# Side-chain changes in a minibinder against a Hyphomicrobiaceae glyoxalase

Target glyoxalase: MSEAKHGVFYWNEQMTRDVEAAIKFYRDVMEWQIEAVDMGDFTDWVASLDSQPVAGIMGMMPDMGDDVPSHWMSYIAVDDIDARLIKAKAVGAQVLREPFDVLNVGRIAMLIDAGGGHIGWMTPTEMA

Starting minibinder: MRLKRQWTLKEINELLDRIEEIVEREFSGGEIEEVREEALEILKDIRRLFKGGYMFIAFLDMARLKNVLAKEKPEFSDETFRKIVEEYESR

The site is a largely hydrophobic surface of target strands and loops, bordered by Asp41, Asp63 and Arg97. The 91-residue binder lays helix 3 across it, with further contacts from helices 1 and 2 and nearby loops. All structures and binding outcomes here come from computation, not measurement. Each variant is built on the current lead, initially the starting design, and compared with it.

## 1. R48E

Carrying R48E, the binder is predicted to bind more strongly than the starting design. Arg48 in helix 2 only grazes target Leu96, and Glu48 makes no stable contact. Neighbouring binder residues Asp45 and Leu49 touch target Arg97, so the charge reversal may suit that positive surrounding, though no direct contact shows this. R48E is carried forward.

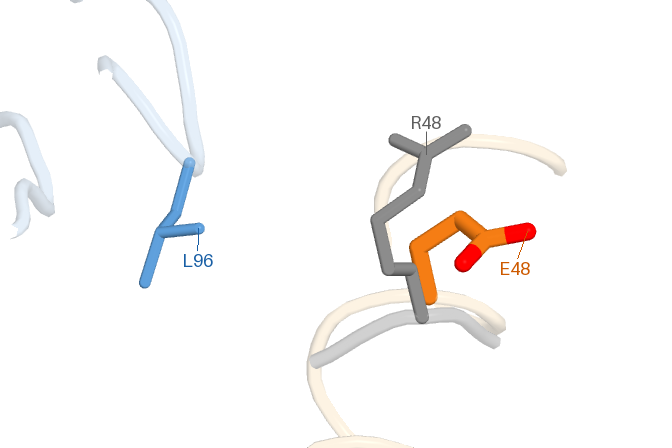
R48E beside target Leu96, with the old side chain gray, the new one orange and target residues blue. These views use one predicted model apiece and draw its polar contacts as dashes; the text counts only contacts that most of the models share.

## 2. R2Q/F59I

With R2Q/F59I, predicted affinity worsens. In helix 3, Phe59 packs against target Asp41, Phe42 and Met58, whereas Ile59 exchanges Asp41 for Met39. Position 2, in the N-terminal loop, goes from no stable contact to brushing target Trp45. A flat ring may fit position 59 better than a branched chain, but the mutations are not tested separately.

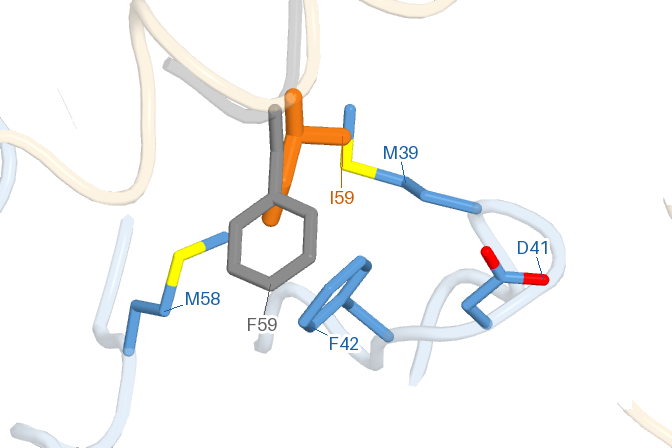
F59I with target Met39, Asp41, Phe42 and Met58.

## 3. F56W/L60E

F56W/L60E pushes predicted binding sharply downward. Phe56 in helix 3 sits among target Trp11, Glu13, Phe42, Met58 and Tyr75; the larger Trp56 loses Trp11 and reaches Ile108. Glu60 touches target Val102 as Leu60 does, but places a charge against a nonpolar side chain. Both crowding and this mismatch could contribute.

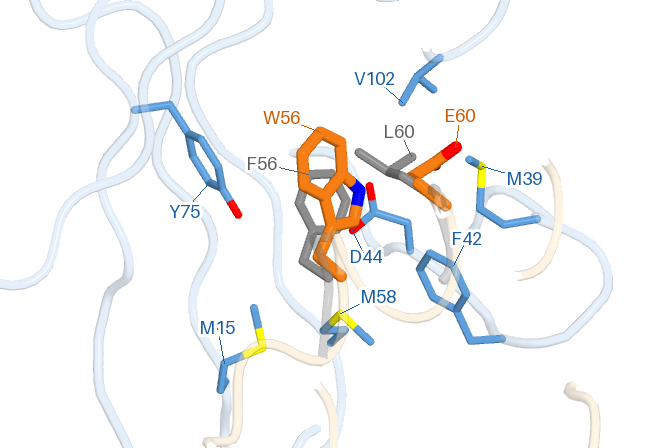
F56W/L60E with target residues including Phe42, Met58, Tyr75 and Val102.

## 4. M55N

For M55N, the computed outcome is far worse. Met55 in helix 3 nestles among target Met58, Met60, Met61 and Met64. Asn55 gains Met15 and a hydrogen bond to the Gly59 backbone of the target, but loses Met60 and Met64. A short polar amide is probably a poor substitute for a flexible nonpolar chain in this methionine cluster.

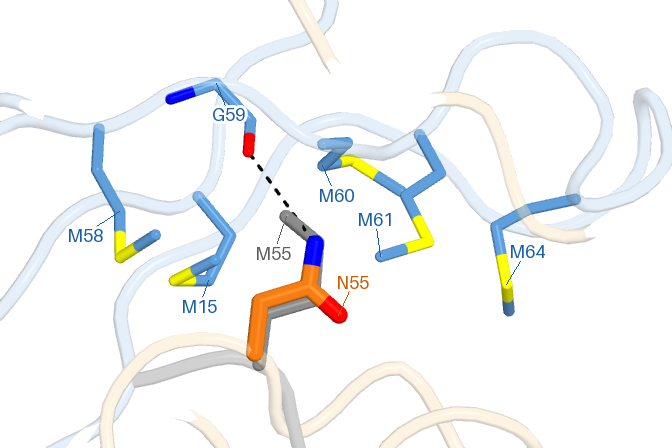
M55N with target Gly59 and methionines 15, 58, 60, 61 and 64.

## 5. Q6K/M62R

The Q6K/M62R variant is expected to bind much more weakly than the current lead. In the lead, loop residue Gln6 hydrogen-bonds to the target Gly59 backbone and packs against Gly59 and Met61, while Met62 in helix 3 rests on target Asp41. The variant has no reliably modelled binding arrangement, so the effect of either added positive charge cannot be traced.

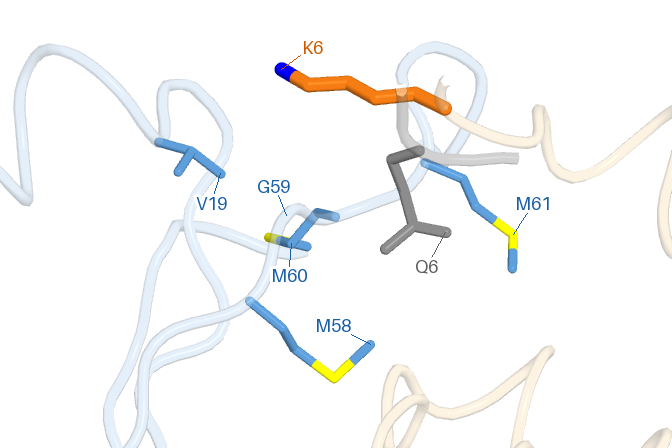
Q6K with target Val19 and the Met58 to Met61 segment.

## 6. T8W/L60V

Variant T8W/L60V shows a large decrease in predicted affinity. In the N-terminal loop, Trp8 keeps the contact of Thr8 with target Pro62 and adds Asp63. The shorter Val60 still touches target Val102. Elsewhere, binder Lys4 loses its salt bridge to target Asp38, and Lys4 and Gln6 lose hydrogen bonds to the target backbone. The bulky tryptophan may disturb this loop, although either mutation could be responsible.

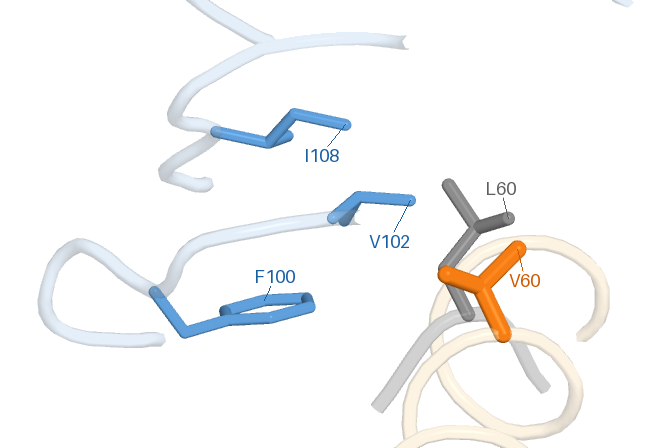
L60V with target Phe100, Val102 and Ile108.

## 7. K10R/F56W

With K10R/F56W, the binder is predicted to bind more weakly than the current lead. Arg10 in helix 1 preserves the hydrogen bond to target Asp63, which uses the binder backbone. Trp56 here retains every partner of Phe56, adds target Met122 and hydrogen-bonds to target Asp44. The added contacts do not explain the decline, but both Trp56 variants fare poorly, consistent with a pocket better sized for phenylalanine.

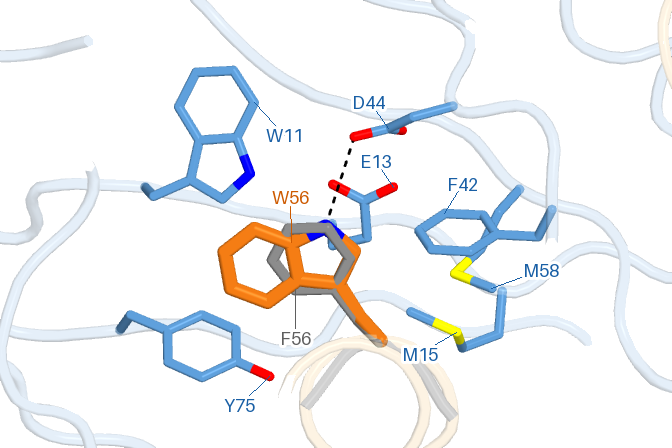
F56W with target residues including Trp11, Glu13, Phe42, Asp44 and Tyr75.

## 8. L9E/L49N

Modelled affinity worsens greatly with L9E/L49N. In the lead, Leu9 in helix 1 packs against target Met61 and hydrogen-bonds through its backbone to target Asp63, while Leu49 in helix 2 lies against target Arg97. No dependable complex emerges for the variant. Losing two nonpolar contacts, and bringing a negative charge near Asp63, are plausible causes.

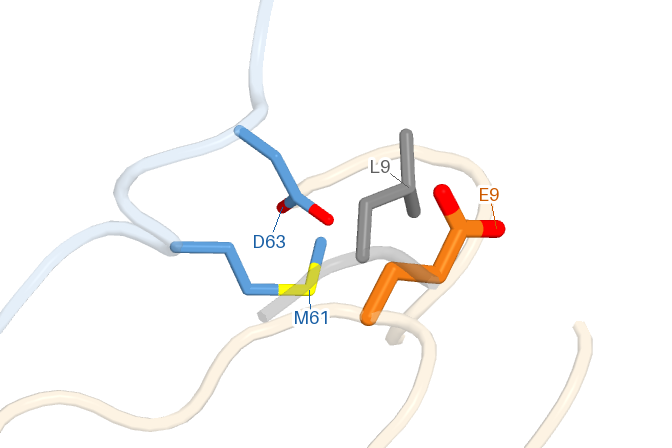
L9E with target Met61 and Asp63.

## 9. T8V/I57V

T8V/I57V drives predicted binding steeply down. Val8 keeps the contact with target Pro62. Ile57 in helix 3 packs against target Phe100, Ile108, Ala109 and Met110; Val57, one carbon smaller, loses Ile108 and Ala109 and picks up Tyr75. Binder Phe56 also loses target Trp11. Underfilling this hydrophobic patch is a likely factor, though T8V may contribute.

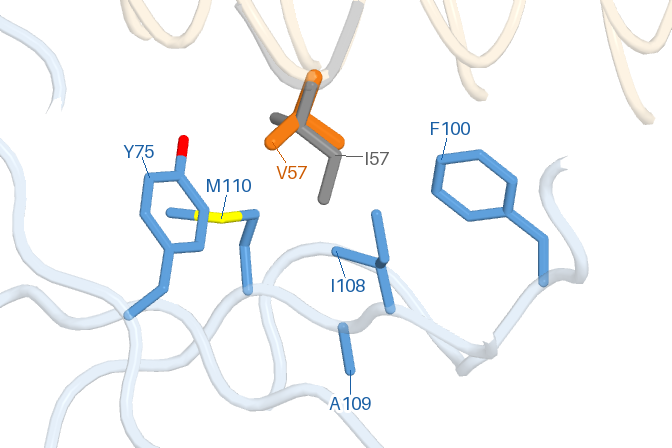
I57V with target Tyr75, Phe100, Ile108, Ala109 and Met110.

## 10. F50H/M62W

The prediction for F50H/M62W is worse than for the current lead. His50 in helix 2 still meets target Met61, but with a more polar ring than Phe50. Replacing Met62 with tryptophan shifts its contact from target Asp41 to Phe42, and binder Phe56 loses Phe42. The large indole may compete with a neighbour for the same surface.

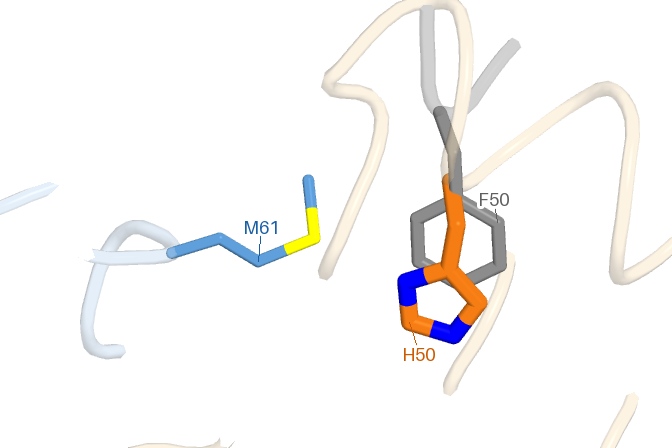
F50H with target Met61.

## 11. L49K/R64Y

Binding of the L49K/R64Y variant is computed to be weaker than that of the current lead. Leu49 packs against target Arg97, whereas Lys49 touches target Met110 and brings a positive charge close to Arg97. In helix 3, Tyr64 keeps the contact of Arg64 with target Phe100 and removes its repulsion with Arg97. The charge conflict thus moves to position 49, which may cancel any benefit.

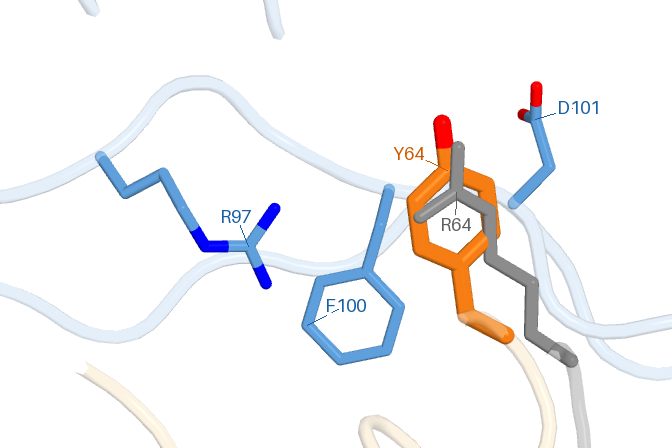
R64Y with target Arg97, Phe100 and Asp101.

## 12. M55Y/F59Y

Variant M55Y/F59Y has lower predicted affinity. Tyr55 keeps all four target methionines, adds Met15 and hydrogen-bonds to the Met61 backbone. Tyr59 has the same partners as Phe59. These contacts do not account for the decline, although binder Thr80 and Phe81 lose their hold on target Gly40 and Asp41. Two added hydroxyls may also be costly to bury.

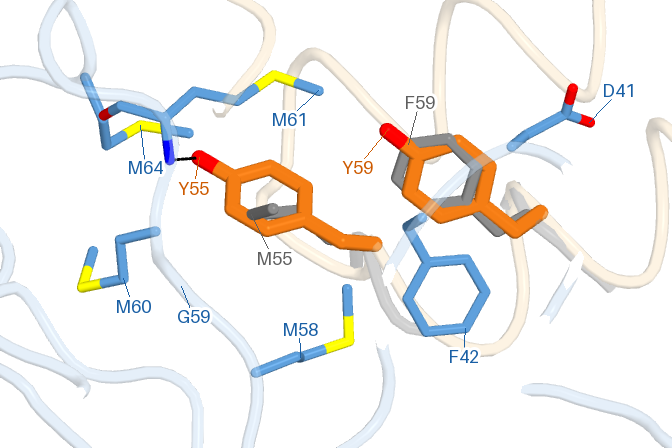
M55Y/F59Y with target Asp41, Phe42, Met64 and the Met58 to Met61 segment.

## 13. M55Q

Carrying M55Q, the binder is expected to bind less well than the current lead. Relative to Met55, Gln55 loses target Met64 but gains Met15 and hydrogen bonds to the target backbone at Gly59 and Met61. The penalty is smaller than for Asn55, perhaps because the longer chain still reaches Met60. Across all three substitutions here, new hydrogen bonds appear not to repay added polarity.

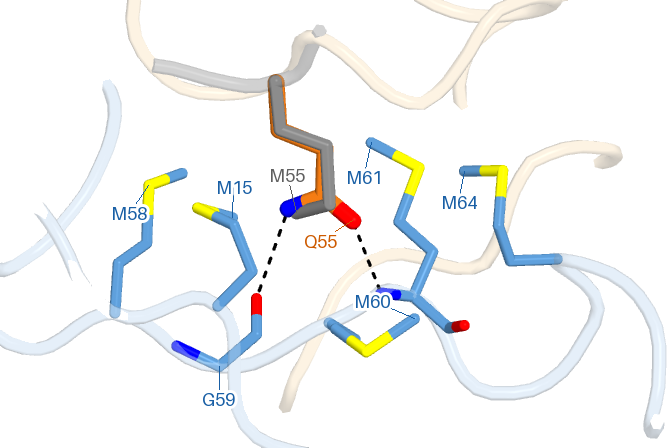
M55Q with target Gly59 and methionines 15, 58, 60, 61 and 64.

## 14. F56Q/K66A

With F56Q/K66A, predicted affinity falls substantially. Gln56 hydrogen-bonds to target Glu13 and Tyr75, but gives up the packing of Phe56 against the target rings of Trp11, Phe42 and Tyr75. In helix 3, Ala66 cannot form the salt bridge that Lys66 makes with target Asp41. Both losses probably matter, in unknown proportion.

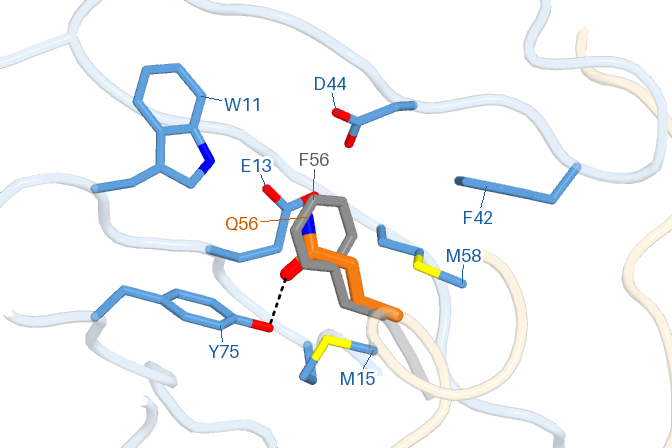
F56Q with target residues including Trp11, Glu13, Phe42, Met58 and Tyr75.

## 15. L9K/F50V

L9K/F50V moves modelled binding far downward. Both new residues still touch target Met61, and Lys9 keeps the backbone hydrogen bond to target Asp63. However, one nonpolar side chain becomes charged and the other shrinks, and binder Met55 loses target Met58. Packing around Met61 probably loosens even though the partners persist.

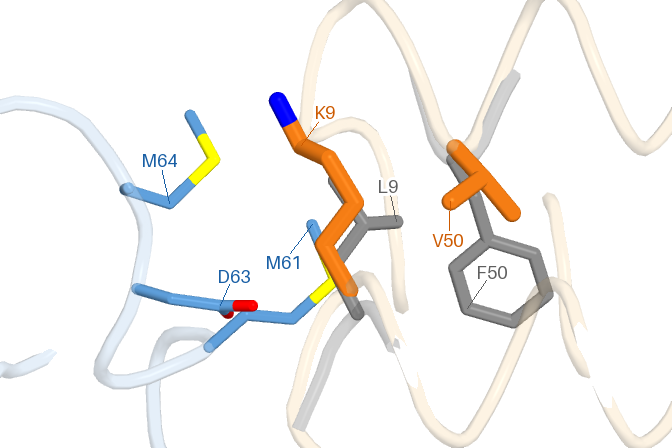
L9K/F50V with target Met61, Asp63 and Met64.

## 16. A63I/N67Q

For A63I/N67Q, the computed outcome is better. Both positions lie in helix 3. Ala63 has no stable contact, whereas Ile63 packs against target Val102. Asn67 only skims target Leu103, while the longer Gln67 hydrogen-bonds to the target backbone at Asp101 and Leu103. The pair appears to extend the interface, outweighing lost contacts at binder Lys4 and Gln6. Both mutations are carried forward, with their separate effects unresolved.

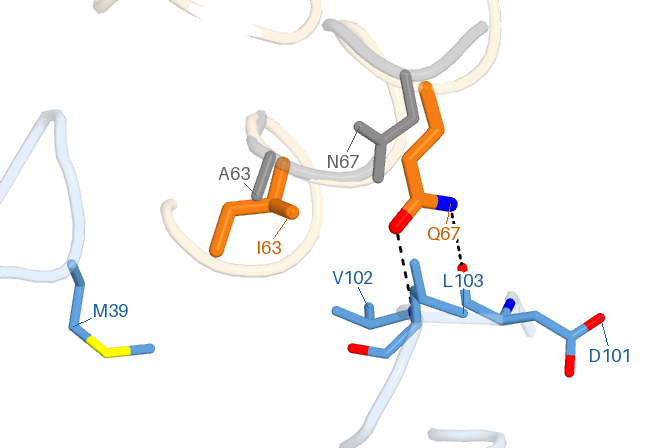
A63I/N67Q with target Met39, Asp101, Val102 and Leu103.

## 17. E41R/R64N

The E41R/R64N variant is predicted to bind more strongly than the current lead. Binder position 41, in helix 2, has no stable target contact before or after, and Asn64 packs against target Phe100 as Arg64 does. The contacts therefore leave the gain unexplained. Removing a positive charge near target Arg97 may help, but the earlier Tyr64 variant also does so and declines when paired with L49K. Both mutations are kept.

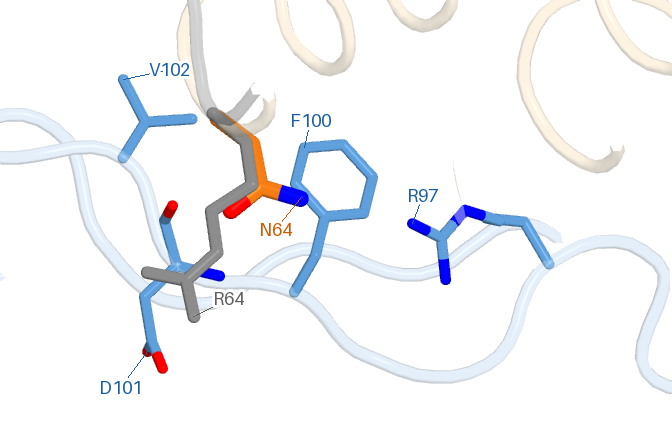
R64N with target Arg97, Phe100, Asp101 and Val102.

## Final design

The best design carries E41R/R48E/A63I/R64N/N67Q. It is predicted to bind far better than the starting design, and its interface is modelled with confidence.

Final sequence: MRLKRQWTLKEINELLDRIEEIVEREFSGGEIEEVREEALRILKDIRELFKGGYMFIAFLDMINLKQVLAKEKPEFSDETFRKIVEEYESR

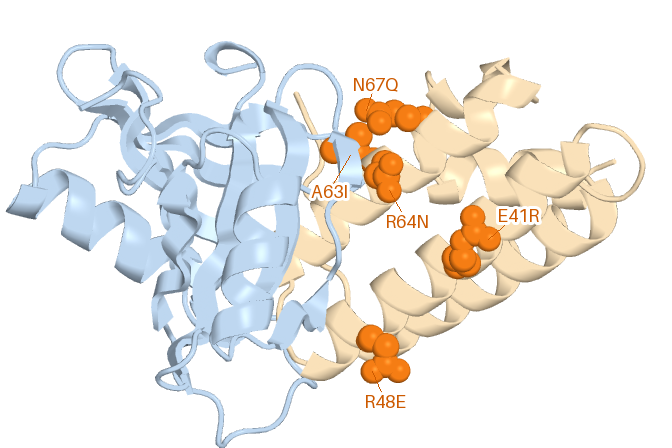
The final complex, with the target pale blue, the binder pale orange and side chains that differ from the start as orange spheres.

## What the target wants from a binder

The predictions favor a hydrophobic centre on binder helix 3: flexible Met55 in the target's methionine cluster, Phe56 among its aromatic rings, Ile57 against Ile108 and Met110, Phe59 against Phe42 and Met58, and Leu60 by Phe100. Binder Leu9, Ile12 and Phe50 provide nonpolar cover for target Met61. Binder Tyr54, never varied, packs nearby and hydrogen-bonds to target His118. Only position 55 among these is tested alone, so the other preferences are less certain.

At the edges, the predictions favor complementary charge and enough reach. Binder Asp45 and Asp61 pair with target Arg97, Lys66 pairs with target Asp41, and position 48 does better with glutamate than arginine. A larger nonpolar side chain at binder position 63, together with glutamine at 67, engages the target's Asp101 to Leu103 segment.

The predictions disfavor polar or charged replacements in the hydrophobic centre, even those that add hydrogen bonds. They also suggest avoiding smaller side chains at binder positions 50, 57 and 60, tryptophan at 56, and positive charge close to target Arg97.